The target is the phosphocarrier protein HPr from Clostridiaceae, a small protein of the bacterial sugar phosphotransferase system. The site considered here spans part of its β-sheet, a neighbouring helix and the adjoining loops.

Target sequence: MIRKEFVIRNELGLHSRAAALFVKTTNKFMSDIFIERQDEKVNAKSIMGIMALGISKNSKITIVIDGPDEMEAIKALEKVINEDLLNL

Starting nanobody (VHH) sequence: EVQLVESGGGLVQAGDSLRLSCTASGRTSSIKLMAWFRQAPGKEREFVSVIVRVNGYTDYADSVRGRFSISADSAKNTVYLQMNSLKPEDTAVYYCAVNILLKGLGDNIADWFDHWGQGTQVTVSS

Co-folded model of the target and the binder:
Amino acid sequence: MIRKEFVIRNELGLHSRAAALFVKTTNKFMSDIFIERQDEKVNAKSIMGIMALGISKNSKITIVIDGPDEMEAIKALEKVINEDLLNL
Amino acid sequence: EVQLVESGGGLVQAGDSLRLSCTASGRTSSIKLMAWFRQAPGKEREFVSVIVRVNGYTDYADSVRGRFSISADSAKNTVYLQMNSLKPEDTAVYYCAVNILLKGLGDNIADWFDHWGQGTQVTVSS
């Protein structure tokens, strides 16, 4: 199980096409993937769950990954959050 | 505690439109999701539509997509379901539901919702 904190820096946050790209990425992996924030925890493979959190620019989130491909998943999500979302 | 009251149900003919309303009262500032479900006689309760309160994102069951529209009026703590081009298979009791805690959401979307209204009957005759 991997727990890692991220700050969302792109203008859209995790809304619109940014949420779509994020969820497309999470769905590539067999591991369970969640976003946590205080008492809130949502399935990061669910577009409705991601949108419901209302994650905007400069939000701090924790991503939890648990499964056989968790190392590959965290590397992919680091790239999405720190690179791909910024180029949308 | 949150209380939900649905209204707007009735008897209509195929092809007609109806607009359902659901007004929330009580501790409404905590509501994260507002949704409509329906249950036809002898069937399980099924998801119809949802709106995310904070950003207005909406989603629909495939069986109603393009015909039904969900909207919200935050000032009135009210969610609406505009139902167009009604069909006999839309006959059901329609339930309003809300989610207050975004936590540990399971596979069954109905389990996401903490509070439910008593329902309003919609009957569509052919």
């Amino acid at each position: 199980m991997i727990r890692k904190e991220f700050v969302i820096r792109n203008e859209l946050g995790l809304h619109s096409r940014a949420a779509a790209l994020f969820v497309k990425t999470t769905n590539k992996f067999m591991s369970d993937i969640f976003i946590e924030r205080q008492d809130e925890k949502v399935n990061a493979k669910s577009i409705m769950g991601i949108m419901a959190l209302g994650i905007s620019k400069n939000s701090k989130i924790t991503i939890v990954i648990d499964g056989p491909d968790e190392m590959e998943a965290i590397k992919a999500l680091e790239k999405v959050i720190n690179e791909d979302l910024l180029n949308l | 505690e949150v209380q939900l009251v649905e209204s707007g149900g009735g008897l209509v003919q195929a092809g007609d439109s109806l607009r359902l309303s659901c007004t929330a009262s009580g501790r409404t500032s905590s509501i994260k999701l507002m949704a409509w479900f329906r249950q036809a006689p002898g069937k399980e309760r099924e998801f119809v539509s949802v709106i995310v309160r904070v950003n207005g994102y909406t989603d629909y069951a495939d069986s109603v997509r393009g015909r039904f529209s969900i909207s919200a009026d935050s000032a009135k703590n009210t969610v609406y379901l505009q139902m167009n081009s009604l069909k006999p298979e839309d006959t059901a009791v329609y339930y309003c539901a809300v989610n207050i805690l975004l936590k540990g959401l399971g596979d069954n979307i109905a389990d996401w919702f903490d509070h439910w209204g008593q329902g309003t009957q919609v009957t569509v005759s052919s």

All structures and outcomes are computed predictions, with nothing measured in a laboratory. Residues are numbered sequentially along each chain, not by an antibody scheme. Edits are always in the binder. The starting design, which has no reliable placement on HPr, serves as the current lead until another outranks it.

Asn55Ser/Ile109Leu ranks about the same as the start. The edits keep a small polar residue in the CDR2 loop and an aliphatic one in CDR3, and the binding mode stays unresolved.

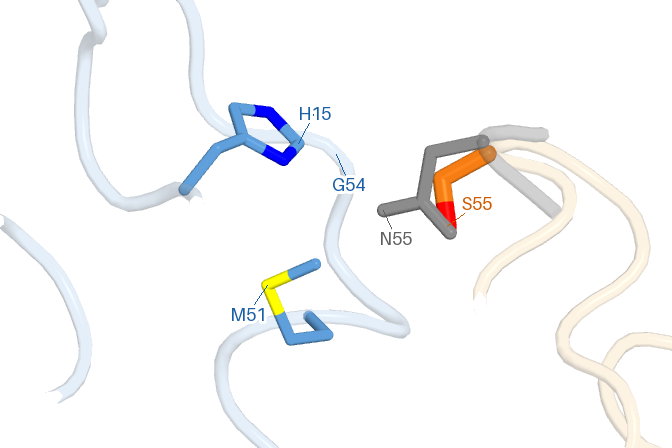
Asn55Ser near target His15, Met51 and Gly54, with the old side chain gray, the new one orange and target residues blue. Here and below, any dashes link polar atoms that lie close in one sampled model; some don't hold up in repeat predictions, and the text doesn't count them.

Leu102Arg/Trp112Leu ranks worse. CDR3 trades a hydrophobic side chain for a charged one and loses a large aromatic ring, but without a dependable pose neither change can be tied to a contact.

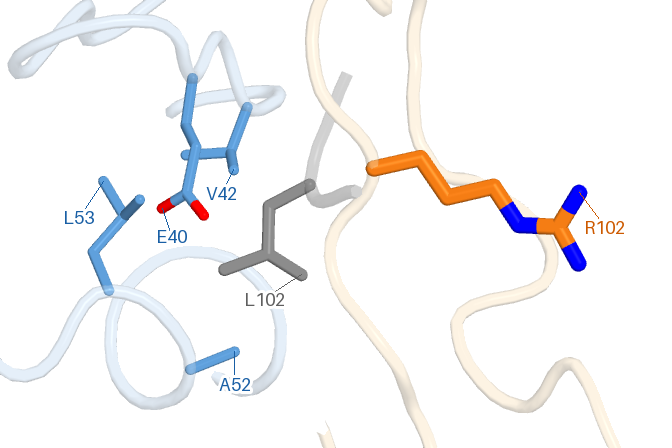
Leu102Arg with target Glu40, Val42, Ala52 and Leu53.

With Tyr57Met/Ile109Val, the modelled interface deteriorates. A flexible thioether replaces a CDR2 ring and a CDR3 side chain shortens, while the placement remains uncertain.

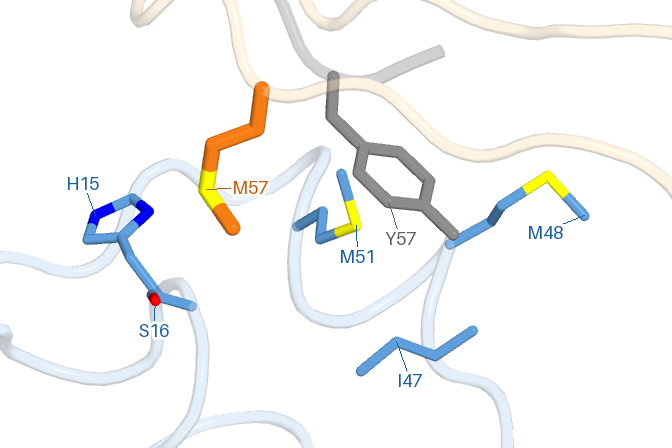
Tyr57Met with target His15, Ser16, Ile47, Met48 and Met51.

Val52Ile/Leu102Gly is expected to be a weaker binder than the start. It adds bulk in CDR2 and removes a side chain in CDR3, again with no trustworthy contacts to explain the result.

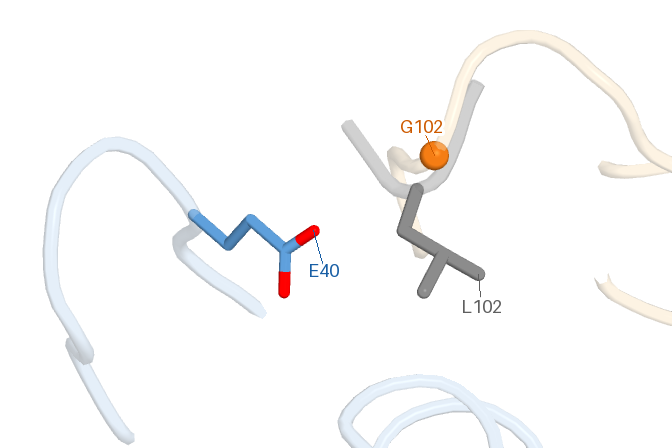
Leu102Gly near target Glu40, with the old binder laid onto the new pose.

Val52Pro ranks worse. Proline restricts the backbone and removes an amide hydrogen, which may distort CDR2, although the pose is too uncertain to tell.

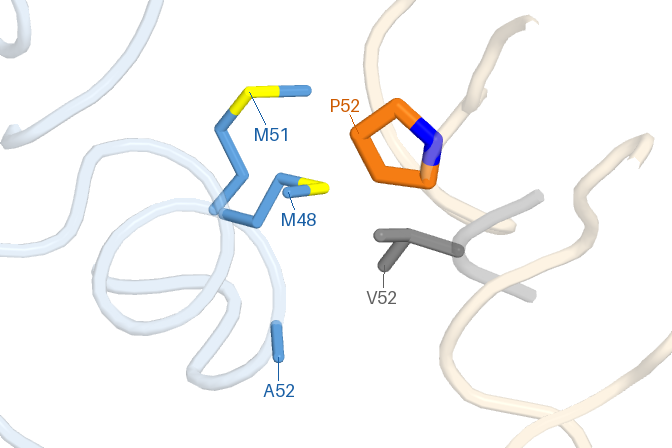
Val52Pro with target Met48, Met51 and Ala52.

Tyr57Arg/Gly104Met is expected to be a weaker binder. A positive charge in CDR2 and a long nonpolar side chain in CDR3 together leave the placement unsettled, and the start remains the current lead.

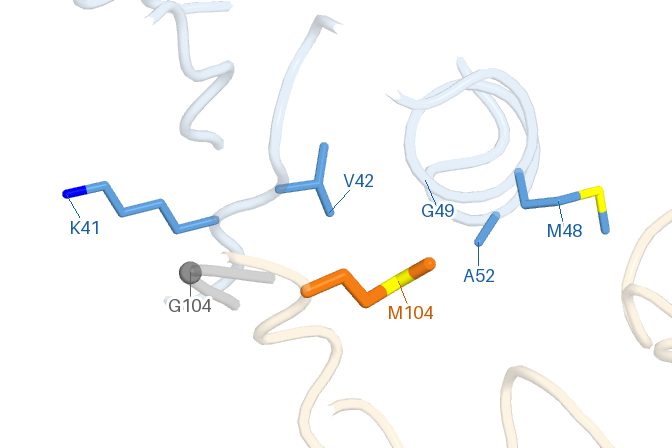
Gly104Met near target Lys41, Val42 and Ala52, with the old binder laid onto the new pose.

Val54Arg/Gly104Leu ranks far better and becomes the current lead, now with a well-defined pose. In CDR2, Arg54 forms a salt bridge with target Glu40, hydrogen-bonds to the backbone of target Ala52 and Leu53, and rests against Leu53, despite the nearby positive charge of target Arg37. In CDR3, Leu104 lies against target Val42 and makes backbone-to-backbone hydrogen bonds with Lys41 and Asn43, much as an added β-strand would. The two loops plausibly anchor strand and helix together, but the gain cannot be divided between the edits.

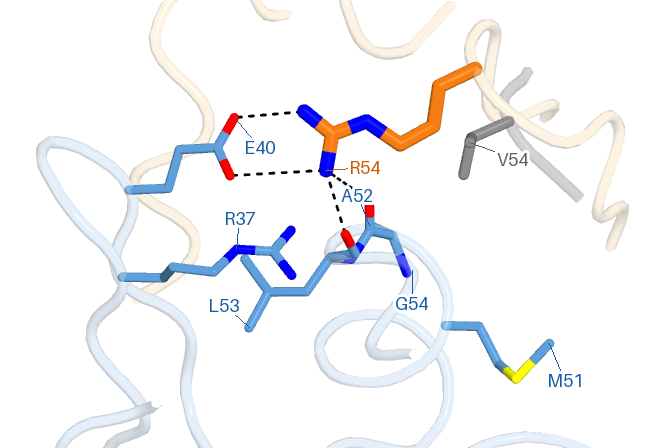
Val54Arg with target Arg37, Glu40, Ala52 and Leu53.

With Asp59Ile/Leu104Ser, the modelled interface deteriorates sharply and the pose becomes unreliable. In the current lead, binder Asp59 touches target Met48 and Leu104 covers target Val42. A small polar serine would probably cover that valine poorly, though the branched isoleucine at 59 may also contribute.

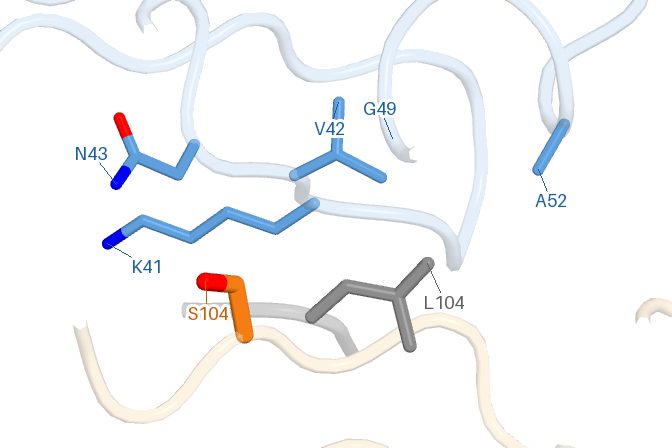
Leu104Ser with target Lys41, Val42, Asn43, Gly49 and Ala52.

Leu102Phe is expected to be a stronger binder and is carried forward. Like the leucine, Phe102 contacts target Glu40, Ala52 and Leu53 and pairs with the backbone of Lys41, but it also reaches Val42. The larger ring seems to fill the space between strand and helix more completely. Elsewhere, binder Leu105 gains contact with Val42, binder Asn55 moves its hydrogen bond from the backbone of target Met51 to that of Ala52, and binder Trp112 loses contact with target Ser46.

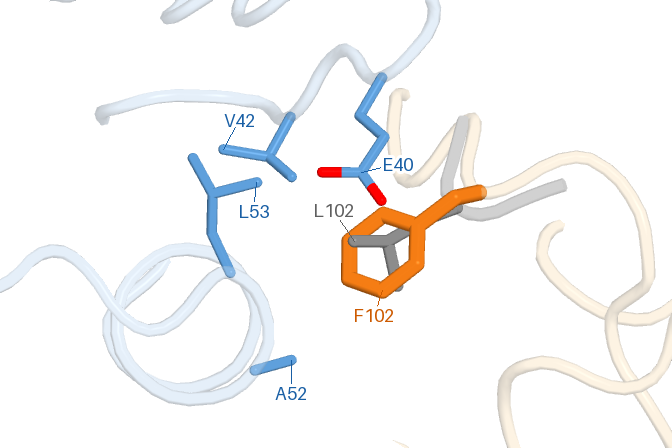
Leu102Phe with target Glu40, Val42, Ala52 and Leu53.

Val52Leu/Asp59Ser ranks far worse than the current lead. The new side chains still touch target Ala52 and Met48, respectively, but binder Asn55 loses its hydrogen bond to the Ala52 backbone. The longer leucine may displace CDR2, or the aspartate may matter in its own right. The contacts alone hardly account for so large a drop.

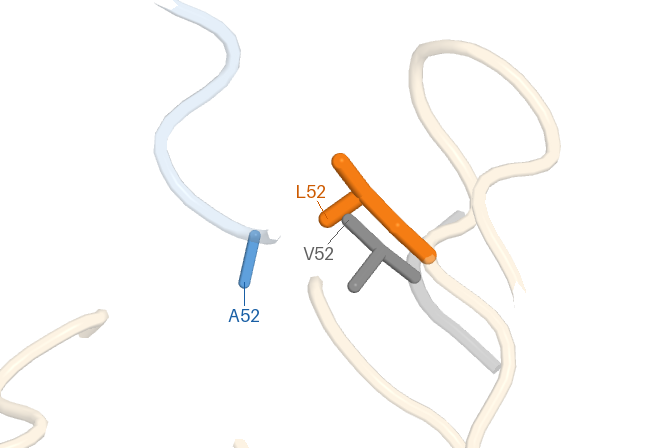
Binder edit Val52Leu beside target Ala52.

Leu104His is expected to be a much weaker binder, and it no longer docks convincingly. Histidine could in principle make the same backbone bonds to target Lys41 and Asn43, so this single edit points to the side chain. A polar, rigid imidazole apparently cannot replace leucine against the nonpolar target Val42.

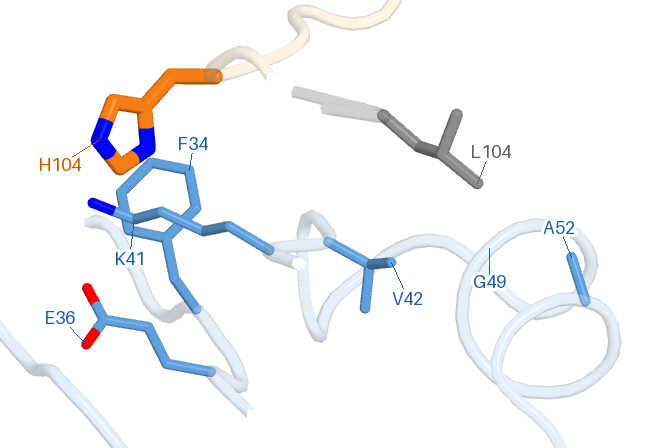
Leu104His near target Phe34, Lys41 and Val42, with the variant laid onto the earlier design's pose.

Under Val52Ile/Phe102Gly, the modelled interface deteriorates greatly, leaving no reliable placement. Glycine removes the ring that spans target Glu40, Val42, Ala52 and Leu53, and it may loosen the backbone paired with Lys41. That is a likely cause, although isoleucine also adds bulk where binder Val52 meets target Ala52.

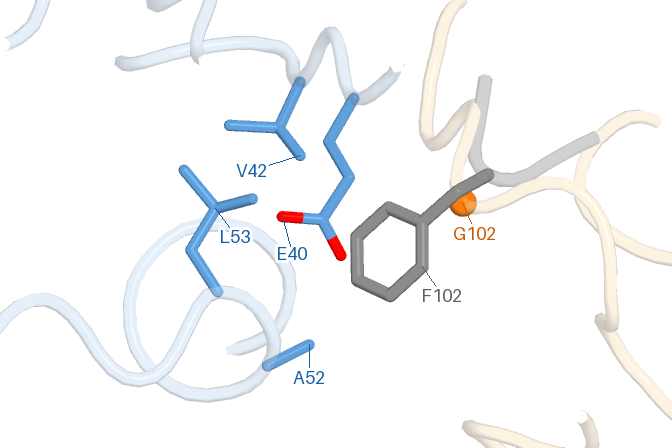
Phe102Gly with target Glu40, Val42, Ala52 and Leu53.

Phe102Ile/Leu105Tyr ranks worse. Ile102 keeps the contact with target Glu40 and the backbone bond to Lys41 but loses Val42, Ala52 and Leu53. Tyr105 retains target Phe34 and Lys41 and also gives up Val42. Binder Lys103 loses its bond to the backbone of target Asp39. In CDR2, Arg54 gains contacts with target Ala52 and Leu53, and Asn55 shifts back to target Met51. These adjustments appear not to repay the nonpolar packing lost from CDR3.

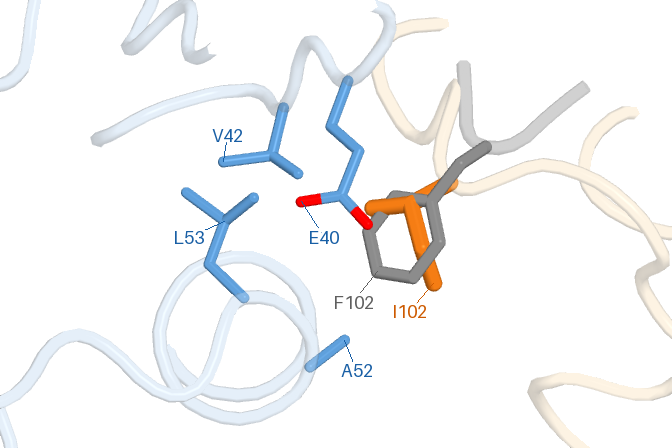
Phe102Ile with target Glu40, Val42, Ala52 and Leu53.

Lys103Arg leaves the modelled interface about as good as before and is not retained. The lysine hydrogen-bonds to the backbone of target Asp39, whereas the arginine lies against target Lys41, close to a like charge. The new packing may offset the repulsion and lost bond, or this side chain may simply matter little.

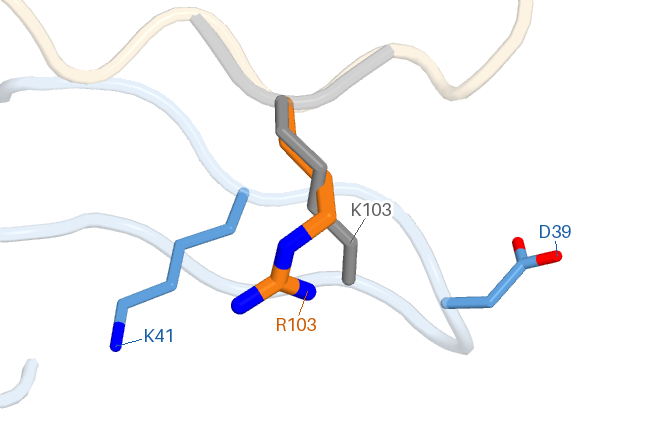
Lys103Arg with target Asp39 and Lys41.

Val52Trp/Leu105Glu is expected to be a far weaker binder, and its position on HPr is uncertain. Tryptophan is much larger than the valine that meets target Ala52, while glutamate puts a charge where leucine contacts target Phe34, Lys41 and Val42. Either crowding or the cost of burying a carboxylate could be responsible.

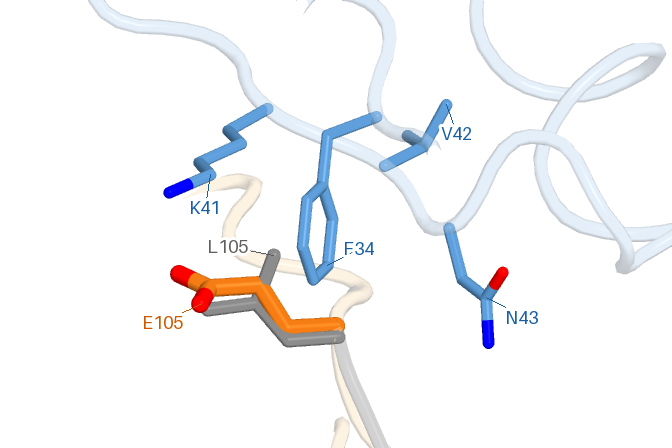
Leu105Glu with target Phe34, Lys41, Val42 and Asn43.

With Leu101Thr/Asp107Asn, the modelled interface improves, and both edits enter the current lead. Their own contacts change little: residue 101 only grazes target Asp39 in either form, and Asn107 hydrogen-bonds to target Asn43 as the aspartate does. Elsewhere, binder Leu105 gains a backbone hydrogen bond to Asn43 and binder Trp112 regains target Ser46, suggesting a subtle reseating of CDR3.

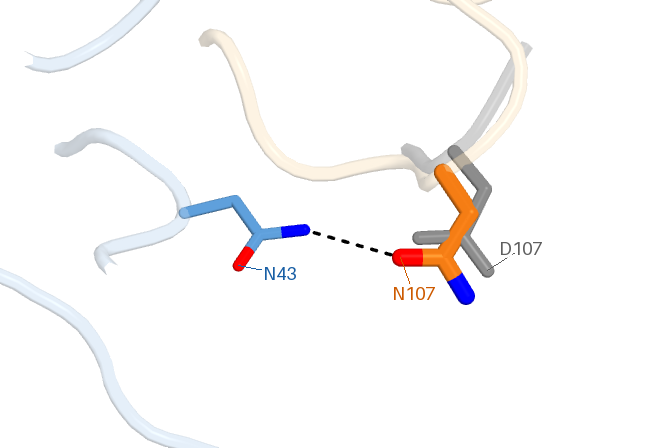
Asp107Asn beside target Asn43.

The reversion Asn107Asp ranks about the same, so the current lead keeps Asn107. The hydrogen bond to target Asn43 persists, while binder Trp112 loses target Ser46 at no evident cost. By inference, the preceding gain owes more to Leu101Thr, although that residue's marginal contact does not explain why.

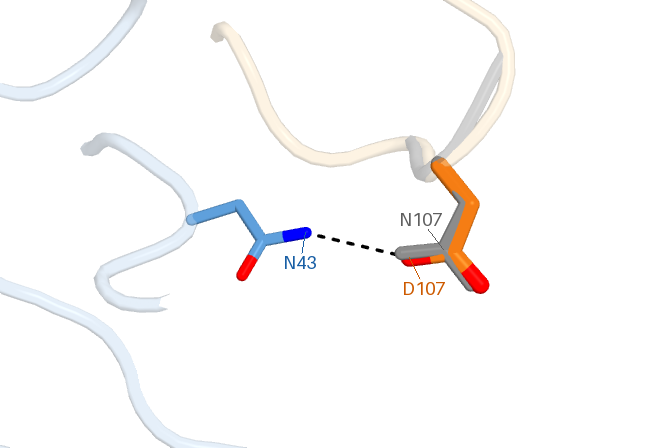
Asn107Asp beside target Asn43.

The best design overall carries Val54Arg/Leu101Thr/Leu102Phe/Gly104Leu/Asp107Asn. It ranks far better than the start and has a confidently predicted interface.

Final sequence: EVQLVESGGGLVQAGDSLRLSCTASGRTSSIKLMAWFRQAPGKEREFVSVIVRRNGYTDYADSVRGRFSISADSAKNTVYLQMNSLKPEDTAVYYCAVNITFKLLGNNIADWFDHWGQGTQVTVSS

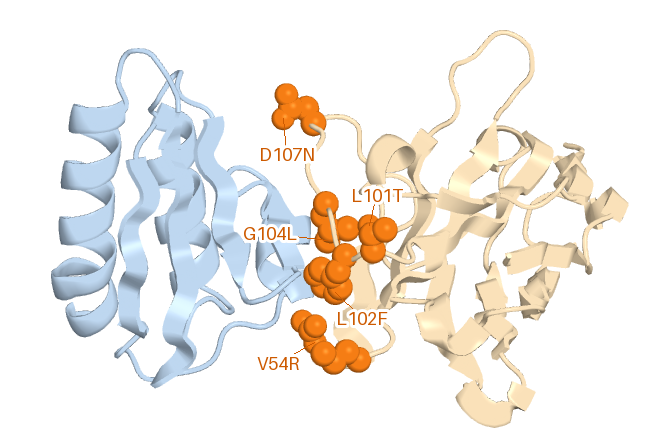
The whole final complex, with the target pale blue, the binder pale orange and side chains that differ from the start as orange spheres.

The predictions favor a binder whose CDR3 backbone pairs with the target strand at Lys41 and Asn43 while hydrophobic side chains cover the adjacent surface. Binder position 102 does best with an aromatic ring that spans target Val42, Ala52 and Leu53, and position 104 with a leucine against Val42. Binder Leu105 extends this cover to target Phe34. Threonine appears preferable to leucine at 101, whereas 103 accepts lysine or arginine and 107 accepts asparagine or aspartate. In CDR2, the favored design sets Arg54 against target Glu40, with Asn55 and a compact Val52 meeting target Ala52. Binder Phe47, Val50, Asp59, Ile109 and Trp112 gather around target Met48.

The predictions most directly disfavor histidine in place of Leu104. Paired edits also argue, less specifically, against serine at 104, smaller or charged residues at 102, glutamate or tyrosine at 105, extra bulk at 52 and replacement of Asp59.